Reshaping a nanobody against an Hpt domain

A glutamate projects from a helix of the target, an Hpt domain-containing protein from Alphaproteobacteria, and the starting nanobody wraps the backbone of its CDR2 loop around it. All structures and binding changes described here are computational predictions, with no laboratory measurement behind them.

Target sequence: METKAKLRITIDKDLEDIVPGYLENREKDVILLPQAIRENNFDSLKMIGHRMKGSGAGYGFQQISDIGNSIEQAAAIQDLATIRDCLDQLIDYLGKIEVVYE

Starting nanobody: QVQLQESGGGLVQPGGSLRLSCAASGDDFRIPIMGWYRQAPGHQRELVAVKGLVHLQKYTESVKGRFTISRDNARKMVYLQMNSLKPEDTAVYYCNAEQLEFTDTSFEPKDYWGQGTQVTVSS

Modelled complex:
């Protein structure tokens, strides 16, 4: 079995009831982004990027905010290549995080 | 490319349990959606359960409360724990992965399927 790096994220235990739903919604963004890319739907891409940017850091997921900002900026200039890279980064991040409540 | 291999099927009595495993091999396993489908003789293939990268999951109504999907991204495994099995659960169970495949201008979803594993619940 190949060893993979995990990204441990420690979050305030008071957020334990909220964070799983927040992350589920980001997984839905992973589903929505390819559809918006295929349709060249830059308005949807901006909206998805904006909500990721505005929410990630508050829950302890700074990298989600960073990716969201990049998506929003790339959508504003119709830079699909950057948006595709951001989607890969989001998939990689979500696939390796391990949330710990303390 | 992703290859999927199911295991864990078999014959079980009503009320019994089985655990299906799906091993993924190939490129990066960080596939957004993995799942289980089933097909009984004379029926169309139907969704049983899907699992996202973290918490996202969905079950068909007839298996809620009895089946549990789980996923181990590091080991490239997806599991289906099947409890309280009924004769109606008899089917070939298929592992499925939806991977995003890069093209010149877009991502395209591409589905990968295992060969299936038979689950038979004796009546």
């Amino acid at each position: 079995m190949e060893t993979k790096a995990k990204l441990r994220i420690t979050i305030d235990k008071d957020l334990e009831d909220i964070v799983p739903g927040y992350l589920e919604n980001r997984e839905k963004d992973v589903i929505l982004l390819p559809q918006a890319i295929r349709e060249n739907n830059f308005d949807s891409l901006k909206m998805i990027g904006h909500r990721m940017k505005g929410s990630g850091a508050g829950y302890g997921f700074q990298q989600i905010s960073d990716i969201g900002n990049s998506i929003e900026q790339a959508a504003a200039i119709q830079d699909l290549a950057t948006i595709r890279d951001c989607l890969d980064q989001l998939i990689d991040y979500l696939g390796k995080i391990e949330v710990v409540y303390e | 490319q992703v290859q999927l291999q199911e295991s864990g099927g078999g014959l079980v009595q009503p009320g019994g349990s089985l655990r299906l495993s799906c091993a993924a091999s190939g490129d990066d396993f960080r596939i957004p959606i993995m799942g289980w489908y089933r097909q009984a003789p004379g029926h169309q293939r139907e969704l049983v359960a899907v699992k996202g990268l973290v918490h996202l999951q969905k079950y068909t109504e007839s298996v809620k409360g009895r089946f549990t999907i789980s996923r181990d991204n590091a080991r490239k495994m997806v599991y289906l724990q099947m409890n309280s099995l009924k004769p109606e659960d008899t089917a070939v169970y298929y592992c499925n992965a939806e991977q995003l495949e890069f093209t010149d201008t877009s991502f395209e979803p591409k589905d990968y399927w295992g060969q299936g594993t038979q689950v038979t619940v004796s009546s």

Residues are numbered sequentially along each chain, without an antibody numbering scheme. The glutamate is the target's E27, which accepts backbone hydrogen bonds from binder residues L53 through L56. Nearby, the binder's L53, V54, L100 and F107 cover a largely hydrophobic surface that includes target P34, L87, I91 and L94. Every swap is in the nanobody, and each variant is compared with the parent, the best design up to that point.

The first variant combines E98L and F107Y in CDR3, and its predicted affinity is higher. F107 lay against target P34 and L87. Tyrosine keeps L87, reaches R84 and hydrogen-bonds to D88, while its backbone bonds to R38. Its hydroxyl plausibly suits this border between greasy and charged surface. L98 grazes target I31, where glutamate had no lasting contact. Either swap may be responsible, and both are carried forward.

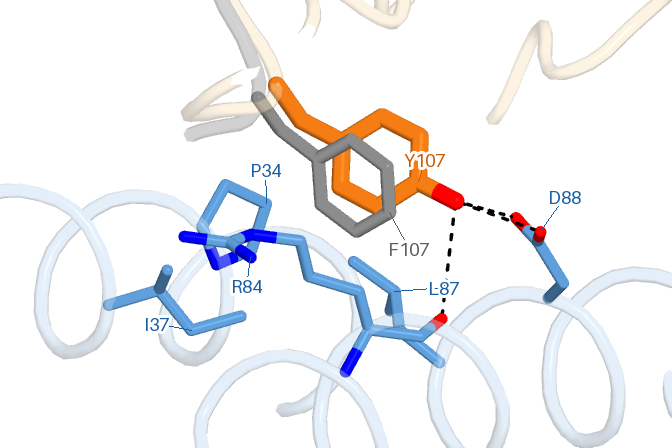
F107Y beside target P34, L87 and D88, with the old side chain gray, the new one orange and target residues blue. Dashes in these pictures mark polar contacts in a single prediction; the text follows the consensus of the predictions, so the two can differ.

H55S in CDR2 with T105G in CDR3 comes out ahead in the prediction. Serine gives up the histidine's contact with target L23 but hydrogen-bonds to the backbone of P20 and keeps the bond to E27. A small polar group may fit more easily against this helix. Glycine preserves the threonine's backbone bond to target R84, and the binder's Y107 now also touches P34. This variant becomes the parent.

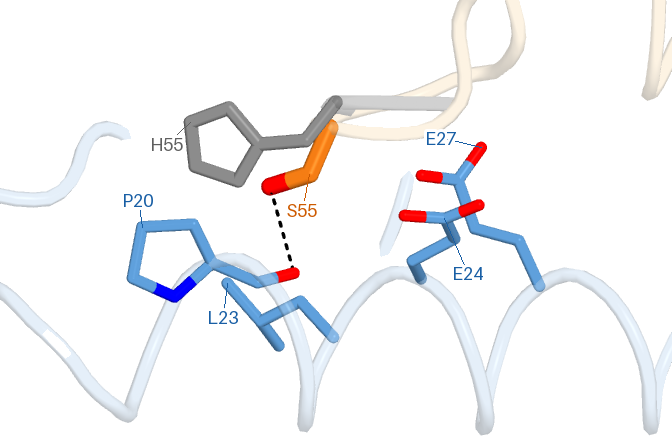
H55S beside target P20, L23, E24 and E27.

L98P with L100Y underperforms in silico. Proline loses the light touch on target I31, while tyrosine keeps P34 and extends to Q35. The binder's G105 loses its bond to R84, and its R30 moves its salt bridge from target D88 to D92. A backbone constraint and a larger ring may together displace the loops, and the parent stays.

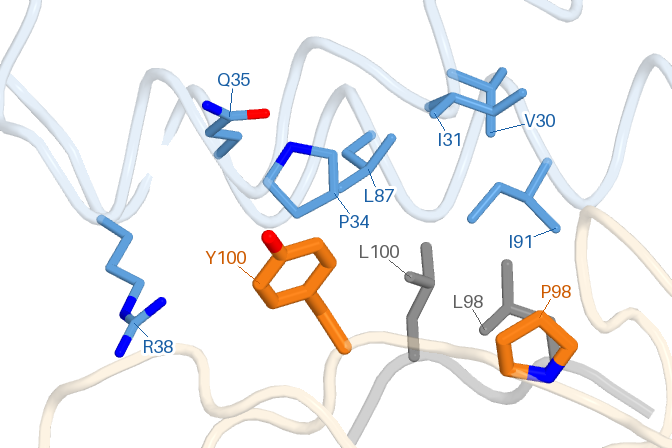
L100Y and L98P with target I31, P34 and Q35.

The pair S106T and Y107L is predicted to be neutral and is not adopted. Threonine loses the serine's contact with target R38. Leucine retains L87 but gives up P34, R84 and the hydrogen bond to D88. The tyrosine's extra contacts therefore seem less important than their appearance suggests.

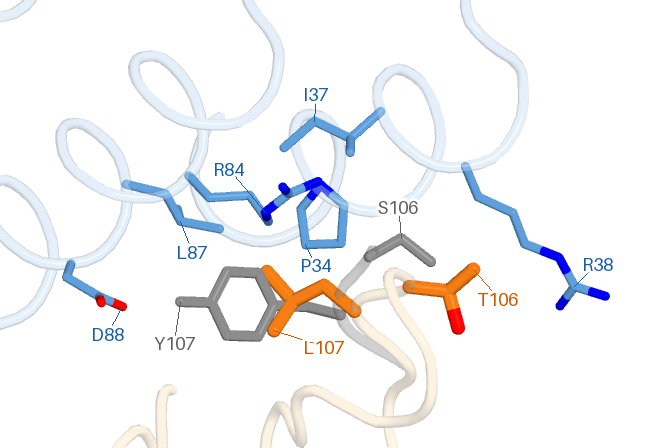
Y107L and S106T near target R38, L87 and D88.

V54N with S106Y leaves predicted affinity about the same. Valine rested against target L94 and I97, whereas asparagine hydrogen-bonds to their backbones, perhaps exchanging one useful interaction for another. Y106 adds target I37 to its R38 contact, while the binder's F102 leaves R84. Neither swap is kept.

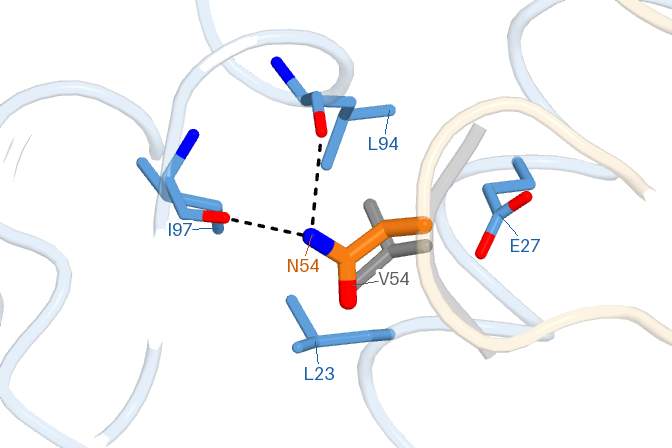
V54N beside target E27, L94 and I97.

S55K with L56K is predicted to be strongly deleterious. In the parent, these residues lie against target P20, E24 and E27, but the variant cannot be placed on the target with confidence. Lysines might seem natural partners for the glutamates. One interpretation is that long, charged chains are a poor substitute for a close fit around E27.

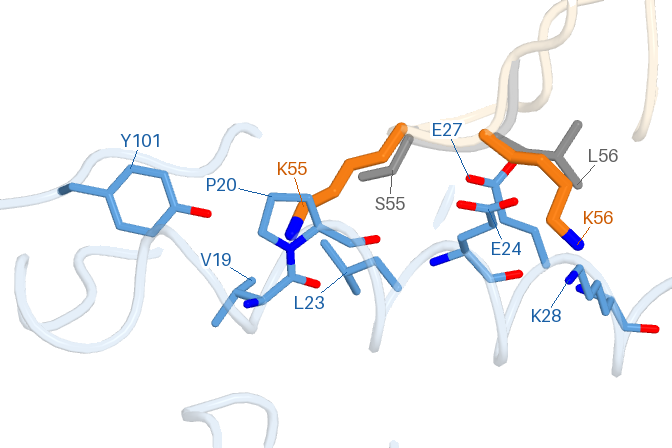
S55K and L56K overlaid on the parent's pose, near target P20, E24 and E27.

With S55G and L56I, predicted affinity is much lower. Both residues still bond to target E27 through their backbones, and isoleucine touches E24 and E27 as leucine did. Glycine, however, loses the serine's contacts with P20 and E24. That loss, greater flexibility or the branching of isoleucine close to the backbone could each unsettle the loop.

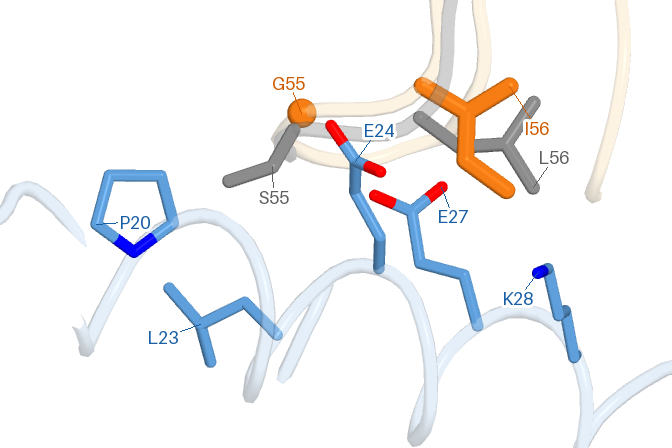
L56I and S55G beside target P20, E24 and E27.

R30W in CDR1 with L56N falls far behind in the prediction, and no reliable complex emerges. Tryptophan cannot reproduce the arginine's salt bridge to target D88, and asparagine offers less nonpolar surface than leucine to lay along E24 and E27. Two separate parts of the interface change, so the cost cannot be assigned to either.

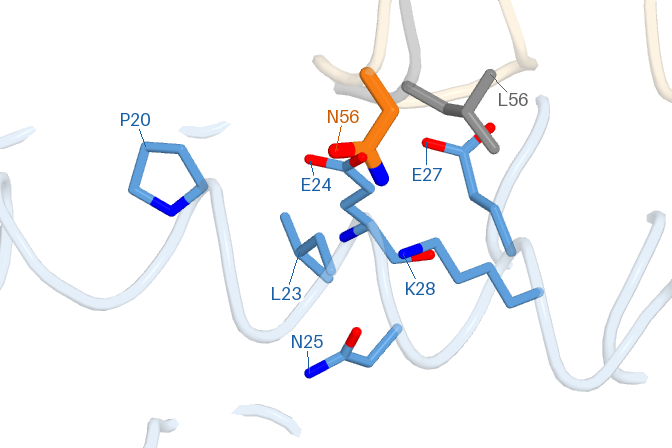
L56N overlaid on the parent's pose, near target E24, E27 and K28.

S55N with L98V underperforms by a wide margin in silico. Asparagine keeps the hydrogen bonds to target P20 and E27 but loses E24, and valine no longer reaches I31. The binder's L53, V54 and Y107 also lose contact with target G95, I97 and P34, respectively. Keeping local hydrogen bonds is apparently insufficient when the surrounding fit loosens.

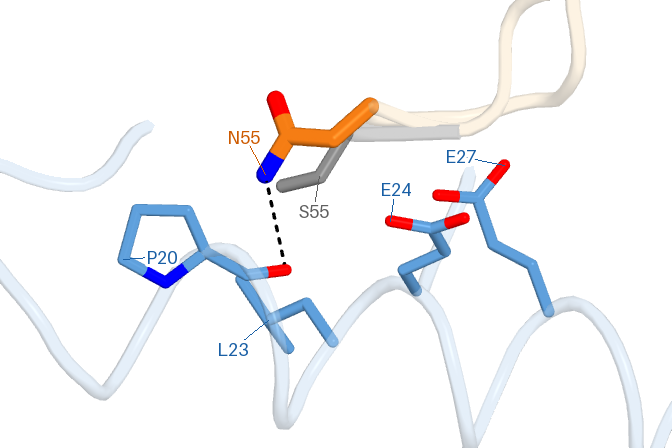
S55N beside target P20, E24 and E27.

Predicted affinity drops sharply for S55P with G105A, and the binding geometry becomes uncertain. Proline has no backbone NH, so it cannot donate the hydrogen bond that S55 gives target E27. This is a likely cause, although alanine could also disturb the turn where G105 bonds to target R84.

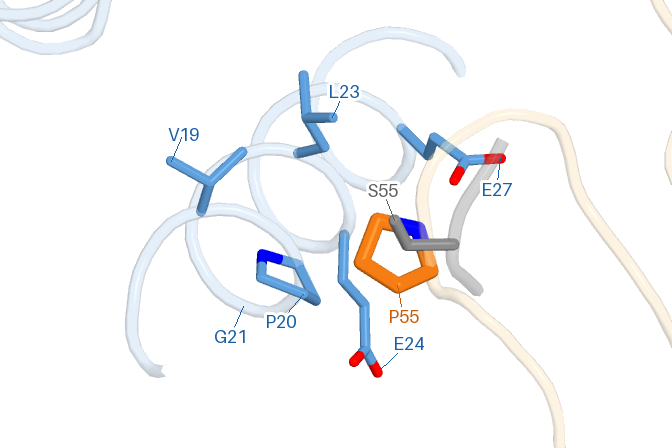
S55P overlaid on the parent's pose, near target P20, L23 and E27.

R30Q with Y107S is strongly deleterious in the prediction. Glutamine touches target G95 in place of the arginine's contacts with D88 and I91. Serine only brushes P34, I37 and R38, abandoning L87 and D88. New contacts, including a backbone bond from binder D28 to target K4, do not compensate. Since Y107L was tolerated, the missing salt bridge is a reasonable suspect.

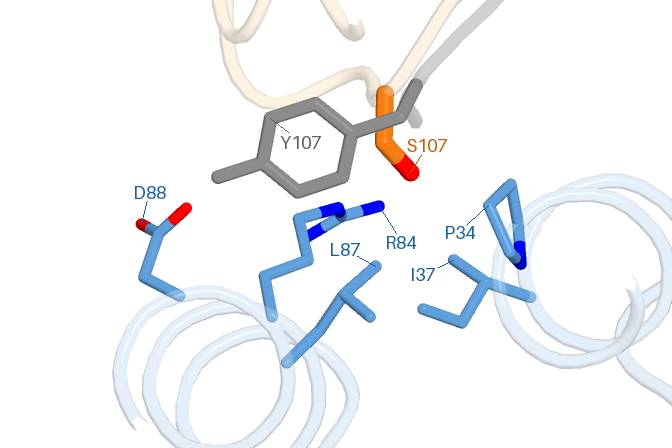
Y107S near target P34, I37, L87 and D88.

D28T in CDR1 with Q99K in CDR3 outperforms the parent in silico. Neither position has a persistent target contact before or after, so the contacts do not explain the gain. The swaps make the binder more positive, which might suit a site bearing several acidic residues, or they may influence loop shape. Both pass into the new parent.

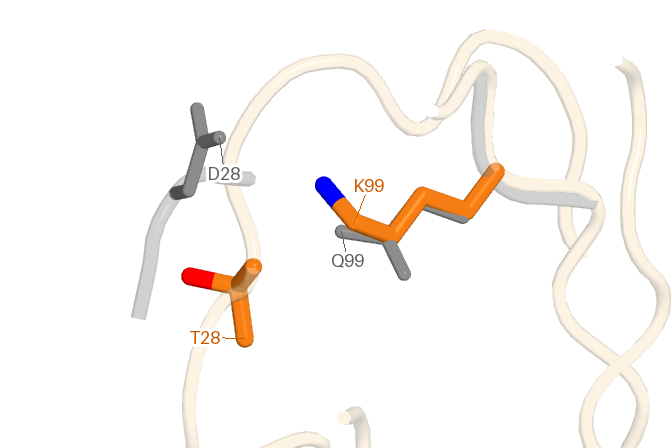
D28T and Q99K, with the earlier binder overlaid on the new pose and no target residue near enough to draw.

L100V with S106Y comes out far behind in the prediction. Valine still touches target P34, tyrosine makes only a glancing contact with R38, and the binder's V54 gains L23. S106Y appeared earlier in a neutral pair, which points tentatively to the shorter side chain at 100, though the parent and accompanying swap differed.

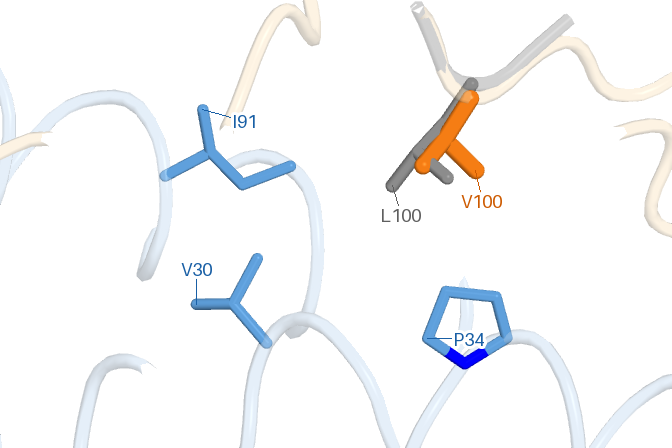
L100V beside target V30, P34 and I91.

For R30K with Y107W, predicted affinity is much lower. Lysine preserves the salt bridge to target D88 and the contact with I91. Tryptophan retains P34, R84, L87 and the backbone bond to R38, but loses the hydrogen bond to D88, and the binder's F29 also leaves D88. A positive charge at 30 is thus not enough in this combination, and the shape of arginine may matter.

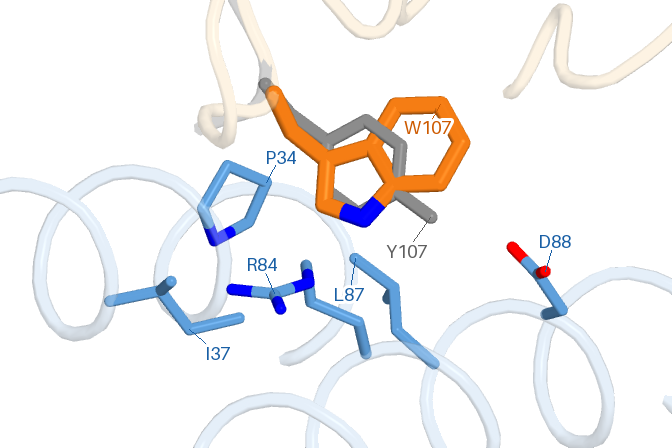
Y107W beside target P34, R84, L87 and D88.

L53P with L56N is predicted to be highly deleterious, yielding no dependable placement on the target. L53 normally bonds to target E27 through its backbone while its side chain covers I91, L94 and G95. Proline removes that donor and shortens the hydrophobic reach. L56N again accompanies a large loss, but has not been tested alone.

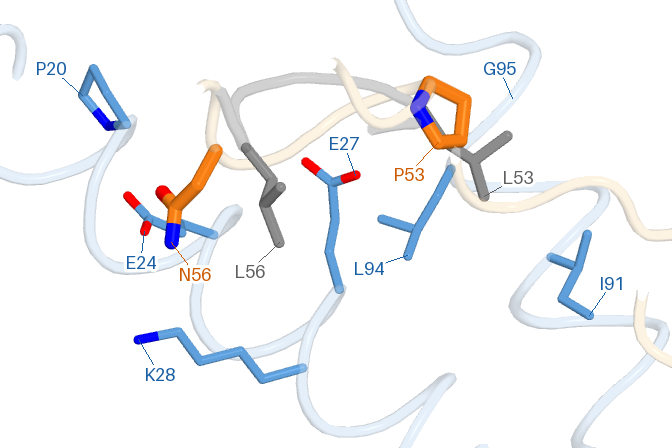
L53P and L56N overlaid on the parent's pose, near target E27, I91 and L94.

P32F with L53F greatly underperforms in silico, and its binding mode is likewise unresolved. In the parent, P32 sits against target V30 and I31, and L53 against I91 and L94. Both replacements are hydrophobic, so the likelier difficulty is their bulk, or the loss of the proline's hold on CDR1 shape.

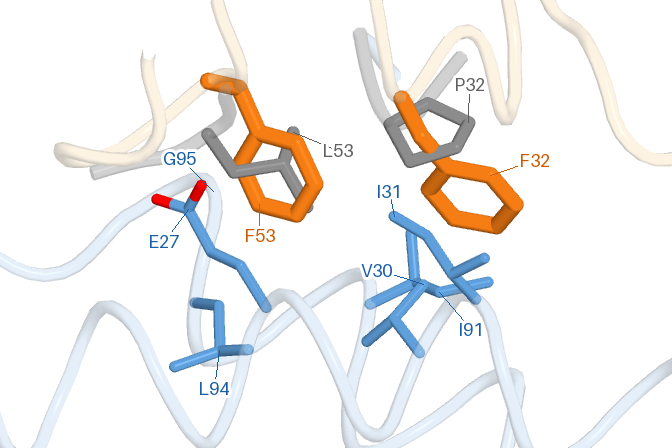
L53F and P32F with target V30, I31, I91 and L94.

G52A with L100H has much lower predicted affinity. Alanine presses against target E27, which glycine only skimmed, and histidine adds V30 to the leucine's P34 contact. The binder's L56 gains target K28, while S55 slips off P20. The added methyl may crowd the glutamate, or a polar ring may suit the patch around P34 poorly. Additional contacts need not mean a better fit.

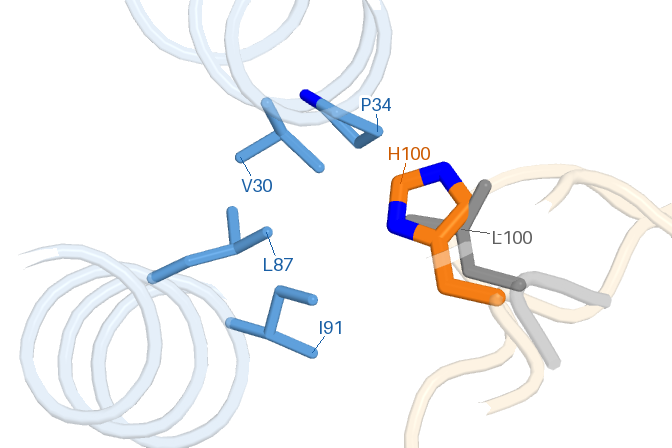
L100H beside target V30, P34, L87 and I91.

I33L with Y107W comes out behind in the prediction. Leucine makes fuller contact with target I31 than isoleucine did. Tryptophan again lacks the hydrogen bond to D88, and the binder's F29 again loses that residue. The repeated pattern suggests that the larger ring disturbs its surroundings, while the smaller penalty here hints that R30K contributed to the earlier loss.

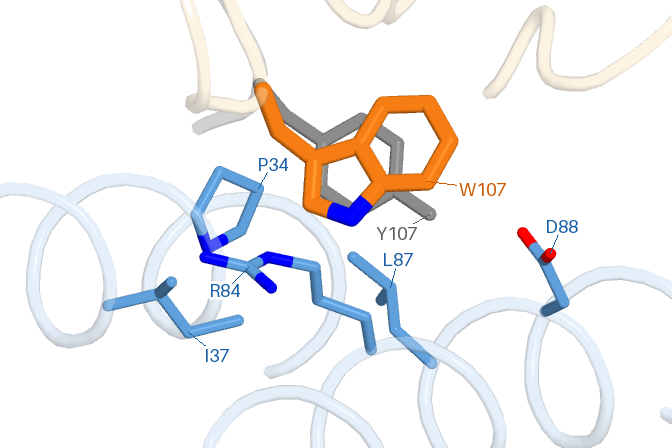
Y107W with target P34, I37, L87 and D88.

F29H with Y107G is neutral in the prediction, and the parent is retained. Histidine loses the phenylalanine's contact with target D88, glycine keeps only the backbone bond to R38, and the binder's V54 trades L94 for L23. The tyrosine side chain therefore looks dispensable here. This strengthens the case against R30Q in its pairing with Y107S, and suggests that tryptophan's problem is bulk more than a missing hydrogen bond.

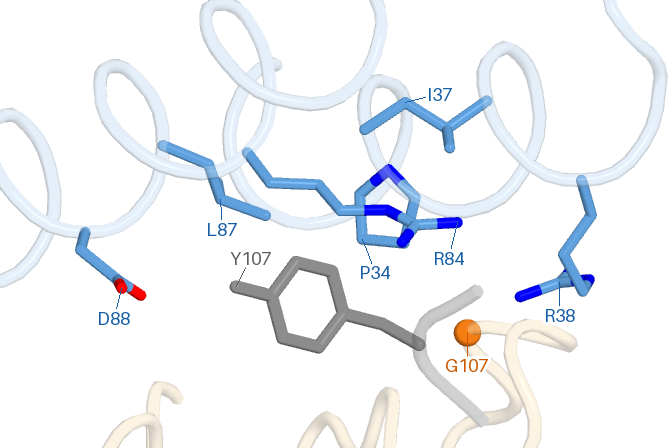
Y107G near target P34, R38, L87 and D88.

The best design overall carries D28T, H55S, E98L, Q99K, T105G and F107Y. It comes out far ahead of the starting nanobody in the prediction, with a confidently modelled interface.

Final nanobody: QVQLQESGGGLVQPGGSLRLSCAASGDTFRIPIMGWYRQAPGHQRELVAVKGLVSLQKYTESVKGRFTISRDNARKMVYLQMNSLKPEDTAVYYCNALKLEFTDGSYEPKDYWGQGTQVTVSS

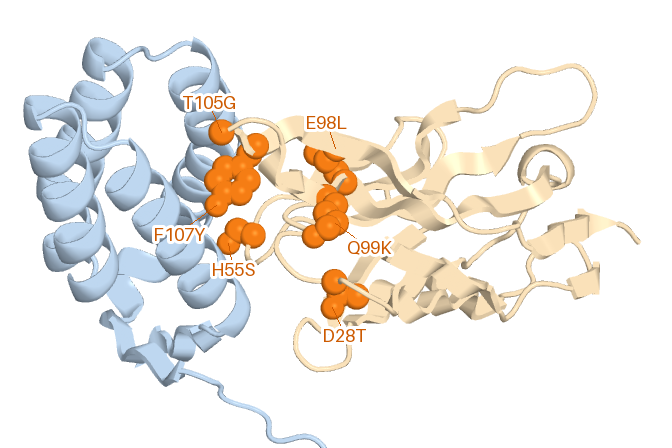
The final complex, with the target pale blue, the binder pale orange and side chains that differ from the start as orange spheres.

The predictions favor a binder that surrounds target E27 with backbone donors from positions 53 to 56. The preferred loop has glycine at 52, leucine at 53 against target I91 and L94, a small serine at 55 beside P20, and leucine at 56 along E24 and E27. Position 54 accepts valine or, apparently, asparagine. Elsewhere, the favored binder places arginine at 30 against target D88, proline at 32 against V30 and I31, and leucine at 100 against P34. Tyrosine at 107 belongs to the best design, but that position and 106 appear more forgiving.

The predictions disfavor prolines or paired lysines in the loop around E27, large rings at binder positions 32, 53 and 100, tryptophan at 107, and replacement of R30. Because every swap was tested with a partner, these preferences remain inferences about individual residues.